# Side-chain swaps in a nanobody against Clostridium MinC

The target is the septum formation inhibitor MinC from Clostridium, possibly just one domain of it: MRRTVRSGQIINYPGNIVIIGDVNAGSEIYADGNIIVLGALKGYAHAGFGGNSKAIVAAFYLQPEILQIANVMTRSPEGSDKPQYPEVARVKGGTIIVEPYLPNKFI

The starting nanobody, numbered sequentially along its chain, is: QVQLQESGGGLVQAGGSLRLSCVASGRLSDSYTWVWFRQAPGKERKFVAAIRRDYINYAESVKGRFTISRDNAKNTVHLQMNSLKPEDTAVYYCHSSHLPLFLDYWGKGTQVTVSS

Co-folded model of the target and the binder:
């Protein structure tokens, strides 16, 4: 998907979705599989729709209002620093954990 | 606060059918995500089927045998379970969530037992 997702827009996709662009505040993304945003994710995102707890949400700037993976929901902490690098969210131990995504490089 | 209640569980022979229902105590819009999970003894809770609007997903192990549907007028979601196998024996839980409002609800579960 090669466009900005604007506030009030809702995307539903039966699989993995890659968005090349931004997901603005007030927009909603629902996917069966992974959600990858090559840009800023500021809206609402639900990956692993229904039950795929191995699904991930990743973005260049991961700043969601609310994030859900499978049945696990989390809210972004208020006052969070602006992301300095790409991040990946996944479920670990029944909670959503956000980690830096640093490319694994072998040169 | 919304409460979910499952019904329709019971004992059935392999190859048989059951229809589970999950009723919400208050009106839930079609923008809620409804999910059936199941938990066998000593195992982790596992996904079975989900519905949001007309978007539906199934676990691979139940595709072609189970059908999820929603009756908005009755605030109810159903799980029609056909061609039941002993492996389907579990407590079945209903879950409903609304992402933008940060809301979710769990039912208390209904036992399904499939005898060989």
């Amino acid at each position: 998907m090669r466009r900005t997702v604007r506030s009030g827009q809702i995307i539903n996709y039966p699989g993995n979705i890659v968005i090349i662009g931004d997901v603005n505040a007030g927009s909603e993304i629902y996917a069966d599989g992974n959600i990858i945003v090559l840009g800023a994710l500021k809206g609402y995102a639900h990956a692993g729709f229904g039950g795929n707890s191995k699904a991930i949400v990743a973005a260049f700037y991961l700043q969601p209002e609310i994030l859900q993976i499978a049945n696990v929901m989390t809210r972004s902490p208020e006052g969070s620093d602006k992301p300095q690098y790409p991040e990946v969210a996944r479920v670990k131990g029944g909670t959503i954990i956000v980690e830096p995504y640093l490319p694994n490089k072998f040169i | 606060q919304v409460q979910l209640q499952e019904s329709g569980g019971g004992l059935v022979q392999a190859g048989g059918s059951l229809r589970l229902s999950c009723v919400a105590s208050g009106r839930l819009s079609d923008s809620y995500t409804w999910v059936w999970f199941r938990q066998a003894p000593g195992k982790e809770r596992k996904f079975v089927a989900a519905i949001r609007r007309d978007y539906i997903n199934y676990a691979e192990s139940v595709k072609g045998r189970f059908t999820i549907s929603r009756d908005n007028a009755k605030n109810t979601v159903h799980l029609q379970m056909n061609s039941l196998k002993p492996e389907d024996t579990a407590v079945y839980y209903c879950h409903s969530s609304h992402l933008p409002l940060f809301l979710d609800y769990w039912g208390k579960g209904t036992q399904v037992t499939v005898s060989s």

All structures here are computed, and every statement about binding comes from a prediction of the interface, not from a measurement.

## Trial 1: Leucine 99 to glutamate

Swapping leucine 99 to glutamate seems to diminish affinity sharply in the prediction. In the starting design, this CDR3 leucine nestles against the target's Tyr30, Tyr44, Ala45, His46, Ile66, Gln68 and Met73, a largely aromatic and aliphatic patch on its strands. With glutamate there, the nanobody cannot be placed reliably on MinC. The likely reason is that a carboxylate is costly to strip of water and gets little back from such a surface. Leu99 stays.

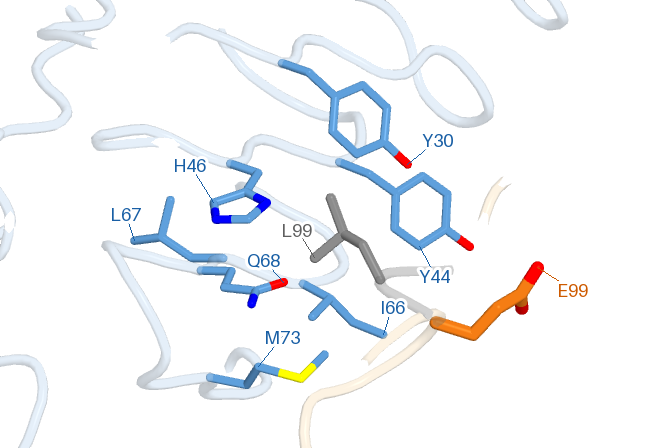
Leucine 99 to glutamate, overlaid on the earlier design's pose, with the old side chain in gray, the new one in orange and target residues including Tyr30, Tyr44, His46 and Ile66 in blue. Each close-up shows one of several predicted models, with close polar atoms joined by dashes; a bond that most other predictions lack is treated as absent in the text.

## Trial 2: Leucine 99 to glycine, proline 100 to serine

For the variant with leucine 99 to glycine and proline 100 to serine, the interface is predicted to bind far worse. Pro100 follows the leucine in CDR3 and rests against the target's Glu28 and Tyr44. The variant has no dependable binding geometry, so there are no new contacts to read. Glycine removes the side chain that fills the nonpolar patch, and both swaps should loosen the loop. Either could contribute, and neither is kept.

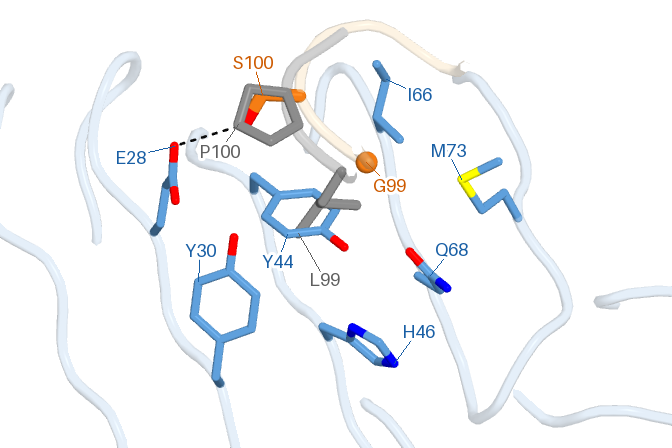
Leucine 99 to glycine and proline 100 to serine, with target residues including Glu28, Tyr30, Tyr44 and Ile66.

## Trial 3: Arginine 53 to valine, leucine 101 to lysine

With arginine 53 to valine in CDR2 and leucine 101 to lysine in CDR3, the binder appears in the model to bind the target more tightly. Neither position touches MinC consistently, before or after. Elsewhere, the binder's Thr33, Ala50 and Arg52 actually lose their contacts with the target's Phe49.

The contacts therefore don't explain the gain, and it can't be assigned to one swap. Both are carried forward, and this becomes the best design so far.

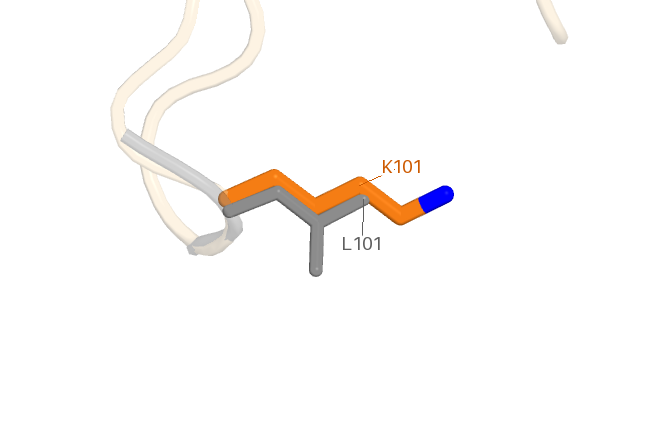
Leucine 101 to lysine, with no target residue near enough to be drawn.

## Trial 4: Arginine 52 to lysine, lysine 101 to asparagine

Changing arginine 52 to lysine and lysine 101 to asparagine greatly weakens predicted binding to the target. Arg52, in CDR2, hydrogen-bonds to the target's Asn12 and lies against Tyr30, while Lys101 has no lasting partner. After the swaps, no convincing complex forms in the model.

Lysine keeps the positive charge at 52 but lacks arginine's flat guanidinium group, which can donate hydrogen bonds while lying along a ring. That makes position 52 the natural suspect, although the change at 101 may share the blame. Both are dropped.

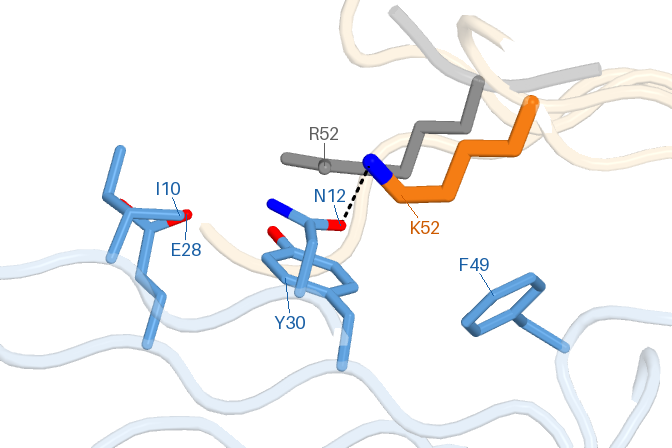
Arginine 52 to lysine, with the target's Ile10, Asn12, Glu28, Tyr30 and Phe49.

## Trial 5: Serine 29 to glycine, lysine 101 to glutamate

After serine 29 to glycine in CDR1 and lysine 101 to glutamate in CDR3, the binder is expected to hold on to the target more loosely than the best design so far does. Neither position engages MinC steadily in either version, and the binder's Leu99 even picks up a contact with the target's Gln68. A more flexible CDR1 or the reversed charge could matter, but the contacts offer no explanation. Ser29 and Lys101 remain.

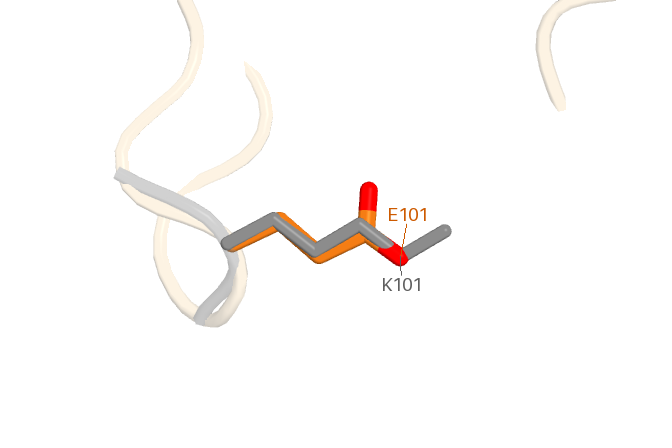
Lysine 101 to glutamate, with no target residue within drawing range.

## Trial 6: Leucine 99 to isoleucine

Introduced into the best design so far, leucine 99 to isoleucine produces a loss in predicted binding. The leucine at this stage touches the target's Tyr30, Tyr44, Ala45, His46 and Ile66. Isoleucine keeps all of these and also reaches Leu67, Gln68 and Met73.

Touching more residues is not the same as fitting better. Isoleucine is the same size as leucine but branches next to the backbone, which may suit the patch or the loop's shape less well. The loss is milder than with glutamate, as you would expect from a side chain that is still nonpolar. Leucine is retained.

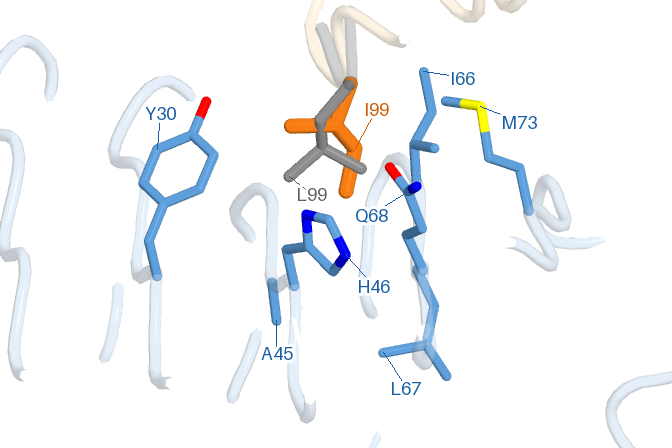
Leucine 99 to isoleucine, with target residues including Tyr30, His46, Ile66, Leu67, Gln68 and Met73.

## Trial 7: Arginine 52 to phenylalanine, leucine 99 to isoleucine

Combining arginine 52 to phenylalanine with leucine 99 to isoleucine seems to diminish modelled affinity severely. The binder's position on MinC becomes uncertain, whereas isoleucine alone still gave a defined complex and a smaller loss. The extra damage therefore points to Phe52, at least in this pairing. Its ring could lie against the target's Tyr30, but it cannot replace the hydrogen bond to Asn12. Neither swap goes forward.

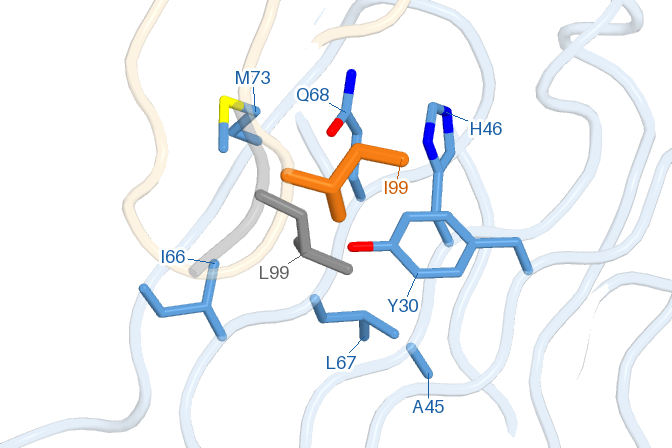
Leucine 99 to isoleucine, superimposed on the earlier design's pose, with target residues including Tyr30, His46, Ile66 and Met73.

## Trial 8: Phenylalanine 102 to leucine

For the phenylalanine 102 to leucine variant, the computed interface binds much worse. Phe102, in CDR3, covers the target's Ile66, Met73, Thr74 and Arg75, next to the patch that holds the binder's Leu99. With leucine, the model finds no trustworthy arrangement of the two proteins.

Being hydrophobic is apparently not enough here. A broad, flat ring probably spans the isoleucine, methionine and arginine side chains in a way that a smaller, branched group cannot. Phe102 stays.

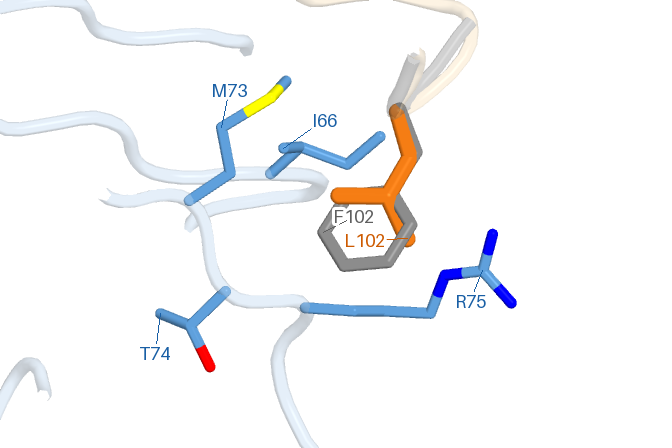
Phenylalanine 102 to leucine, with the target's Ile66, Met73, Thr74 and Arg75.

## Trial 9: Arginine 52 to tyrosine

With arginine 52 to tyrosine, the binder is predicted to bind the target far less tightly, and its placement is no longer reliable. This swap is made alone, so it shows directly that position 52 matters.

Tyrosine offers a ring for the target's Tyr30 and a hydroxyl that could in principle bond to Asn12, but it is rigid and uncharged. Together with the lysine and phenylalanine variants, this suggests that the site needs arginine's combination of reach, flatness and hydrogen-bond donors. Arg52 is kept.

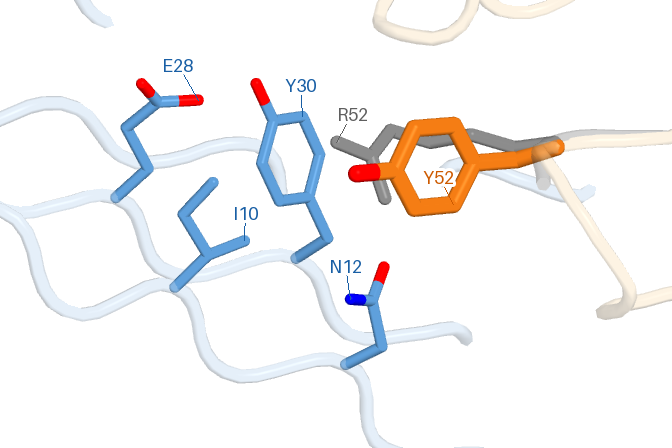
Arginine 52 to tyrosine, laid over the earlier design's pose, with the target's Ile10, Asn12, Glu28 and Tyr30.

## Trial 10: Threonine 33 to tryptophan

Swapping threonine 33 to tryptophan drastically weakens binding to the target in the prediction. Thr33, in CDR1, only grazes the target's His46 and Phe49, and the tryptophan variant yields no well-defined complex. A light contact does not necessarily mean there is room to fill. The bulky indole probably crowds the target or the binder's neighboring loops. Thr33 remains.

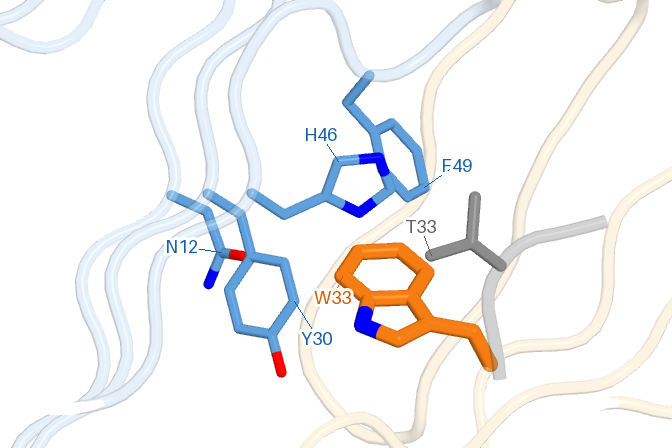
Threonine 33 to tryptophan, with the target's Asn12, Tyr30, His46 and Phe49.

## Trial 11: Tyrosine 55 to glutamate, serine 97 to aspartate

After tyrosine 55 to glutamate and serine 97 to aspartate, the binder is expected to hold on to the target much more loosely than the best design so far does. Tyr55, in CDR2, leans on the target's Pro14 and Phe49, and Ser97, in CDR3, hydrogen-bonds to its Gln68. The variant cannot be positioned with any certainty.

Glutamate gives up a ring suited to nonpolar neighbors, while aspartate puts a charge where a small neutral hydroxyl sat. Either could be responsible, and both are discarded.

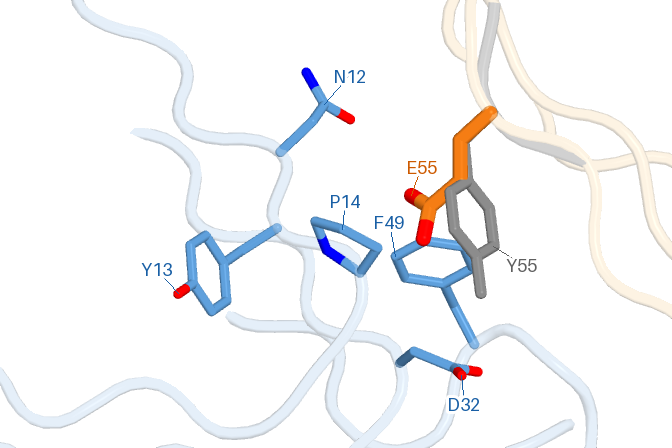
Tyrosine 55 to glutamate, overlaid on the earlier design's pose, with the target's Asn12, Tyr13, Pro14, Asp32 and Phe49.

## Trial 12: Serine 97 to proline

Introduced into the best design so far, serine 97 to proline produces a large loss in computed binding and leaves no credible bound structure. Proline has neither a hydroxyl nor a backbone NH to offer the target's Gln68. It also restricts the backbone just ahead of the binder's Leu99, so the cause could be the lost hydrogen bond, a distorted CDR3 or both. Ser97 stays.

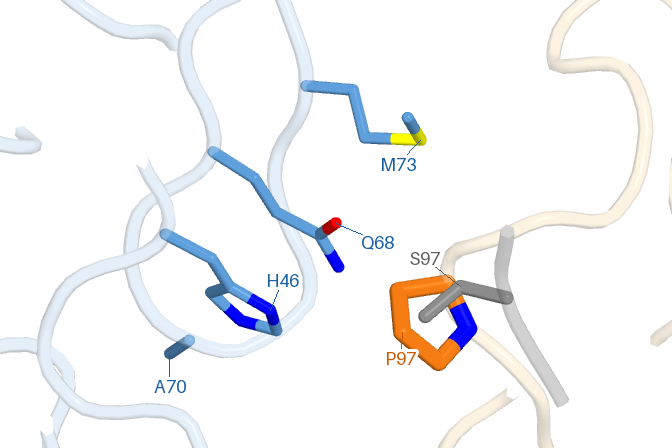
Serine 97 to proline, placed on the earlier design's pose, with the target's His46, Gln68, Ala70 and Met73.

## Trial 13: Leucine 99 to phenylalanine, leucine 103 to glutamate

Pairing leucine 99 to phenylalanine with leucine 103 to glutamate seems to diminish predicted affinity steeply. Leu99 fills the patch around the target's Tyr30, Tyr44 and Ile66, while Leu103, further along CDR3, just brushes its Met73. The variant has no settled position on MinC.

A ring may be too bulky for a site that already distinguishes leucine from isoleucine, but the new charge at 103 could also be the problem. Both leucines are retained.

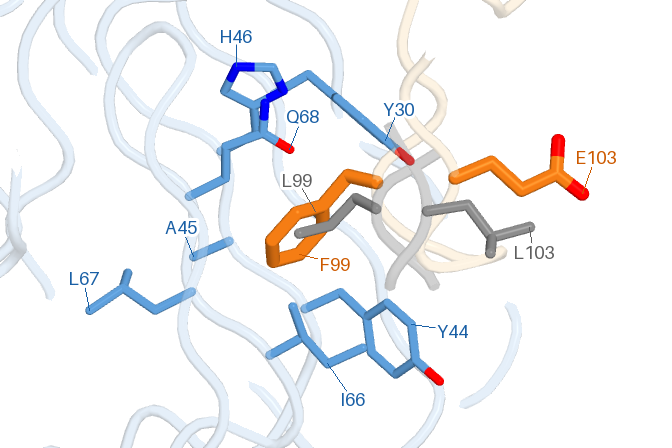
Leucine 99 to phenylalanine and leucine 103 to glutamate, with target residues including Tyr30, Tyr44, His46 and Ile66.

## Trial 14: Asparagine 57 to serine, proline 100 to lysine

For the variant with asparagine 57 to serine and proline 100 to lysine, the modelled interface binds better. Lys100 keeps the proline's contacts with the target's Glu28 and Tyr44 and adds a salt bridge to Glu28. Lysine suits this spot, since its hydrocarbon stem can lie along the tyrosine while its charged tip meets the acid.

In CDR2, position 57 trades a hydrogen bond to the target's Asp32 for contact with Phe49. The binder's Thr33, Ala50 and Arg52 regain their contacts with Phe49 too. The salt bridge and the closer fit around Phe49 are both plausible causes, and this trial cannot separate them. Both swaps join the best design so far.

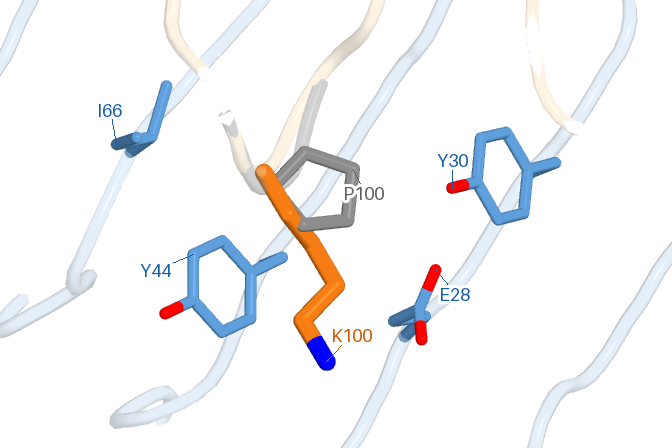
Proline 100 to lysine, with the target's Glu28, Tyr30, Tyr44 and Ile66.

## Trial 15: Serine 57 to threonine

With serine 57 to threonine, the binder appears in the prediction to bind the target about as tightly. Both residues touch the target's Phe49, and the extra methyl group seems to be accommodated without adding anything useful. Ser57 stays.

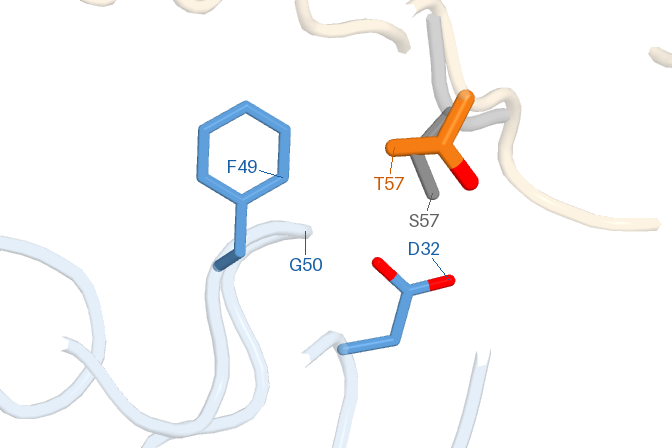
Serine 57 to threonine, with the target's Asp32, Phe49 and Gly50.

## Trial 16: Aspartate 54 to glutamate

Changing aspartate 54 to glutamate strengthens predicted binding to the target. The swap lengthens a CDR2 side chain by one methylene and keeps its charge. Neither residue makes a consistent contact with MinC, so the interface doesn't reveal the reason, though an effect on the loop's shape is possible. Glu54 is carried forward.

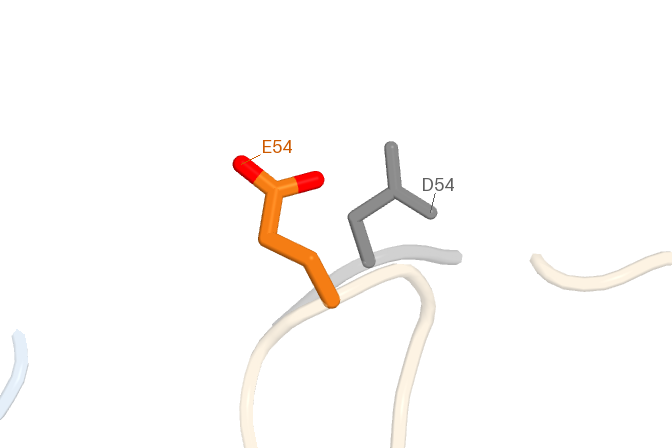
Aspartate 54 to glutamate, with no target residue close enough to show.

## What MinC wants from a binder

The best design overall is the one from trial 16: QVQLQESGGGLVQAGGSLRLSCVASGRLSDSYTWVWFRQAPGKERKFVAAIRVEYISYAESVKGRFTISRDNAKNTVHLQMNSLKPEDTAVYYCHSSHLKKFLDYWGKGTQVTVSS

It carries Val53, Glu54, Ser57, Lys100 and Lys101. It is predicted to bind far better than the starting nanobody, and its interface is modelled with confidence.

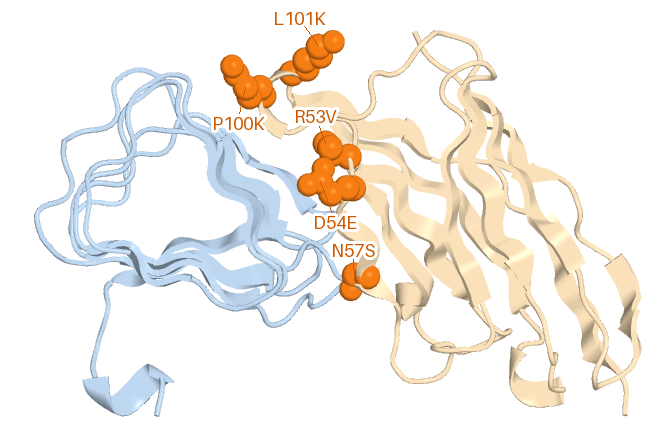
The whole final complex, with the target in pale blue, the binder in pale orange and the side chains that differ from the start as orange spheres.

The predictions favor a CDR3 that lays two specific nonpolar side chains across the target's strands: leucine at 99, against Tyr30, Tyr44, Ala45, His46 and Ile66, and phenylalanine at 102, over Ile66, Met73, Thr74 and Arg75. Around them, they favor arginine at 52 for the target's Asn12 and Tyr30, and serine at 97 for its Gln68. Lysine at 100 complements the target's Glu28, though its benefit is seen only together with Ser57.

The target's Phe49 is met by the binder's Thr33, Ala50, Arg52 and Tyr55, and nearby position 57 takes serine or threonine equally well. The framework completes the surface, with Phe47 against the target's Gly50 and Gly51, and with Phe37 and Trp106 joining CDR3's His95 around its Asn71. These last contacts are never tested by a swap.

The predictions argue against charge at 99, bulk at 33, proline at 97 and replacing Arg52. Even conservative hydrophobic swaps at 99 and 102 are costly. The gains come from leaving those anchors alone and varying the loop positions beside them, including some that make no steady contact with MinC.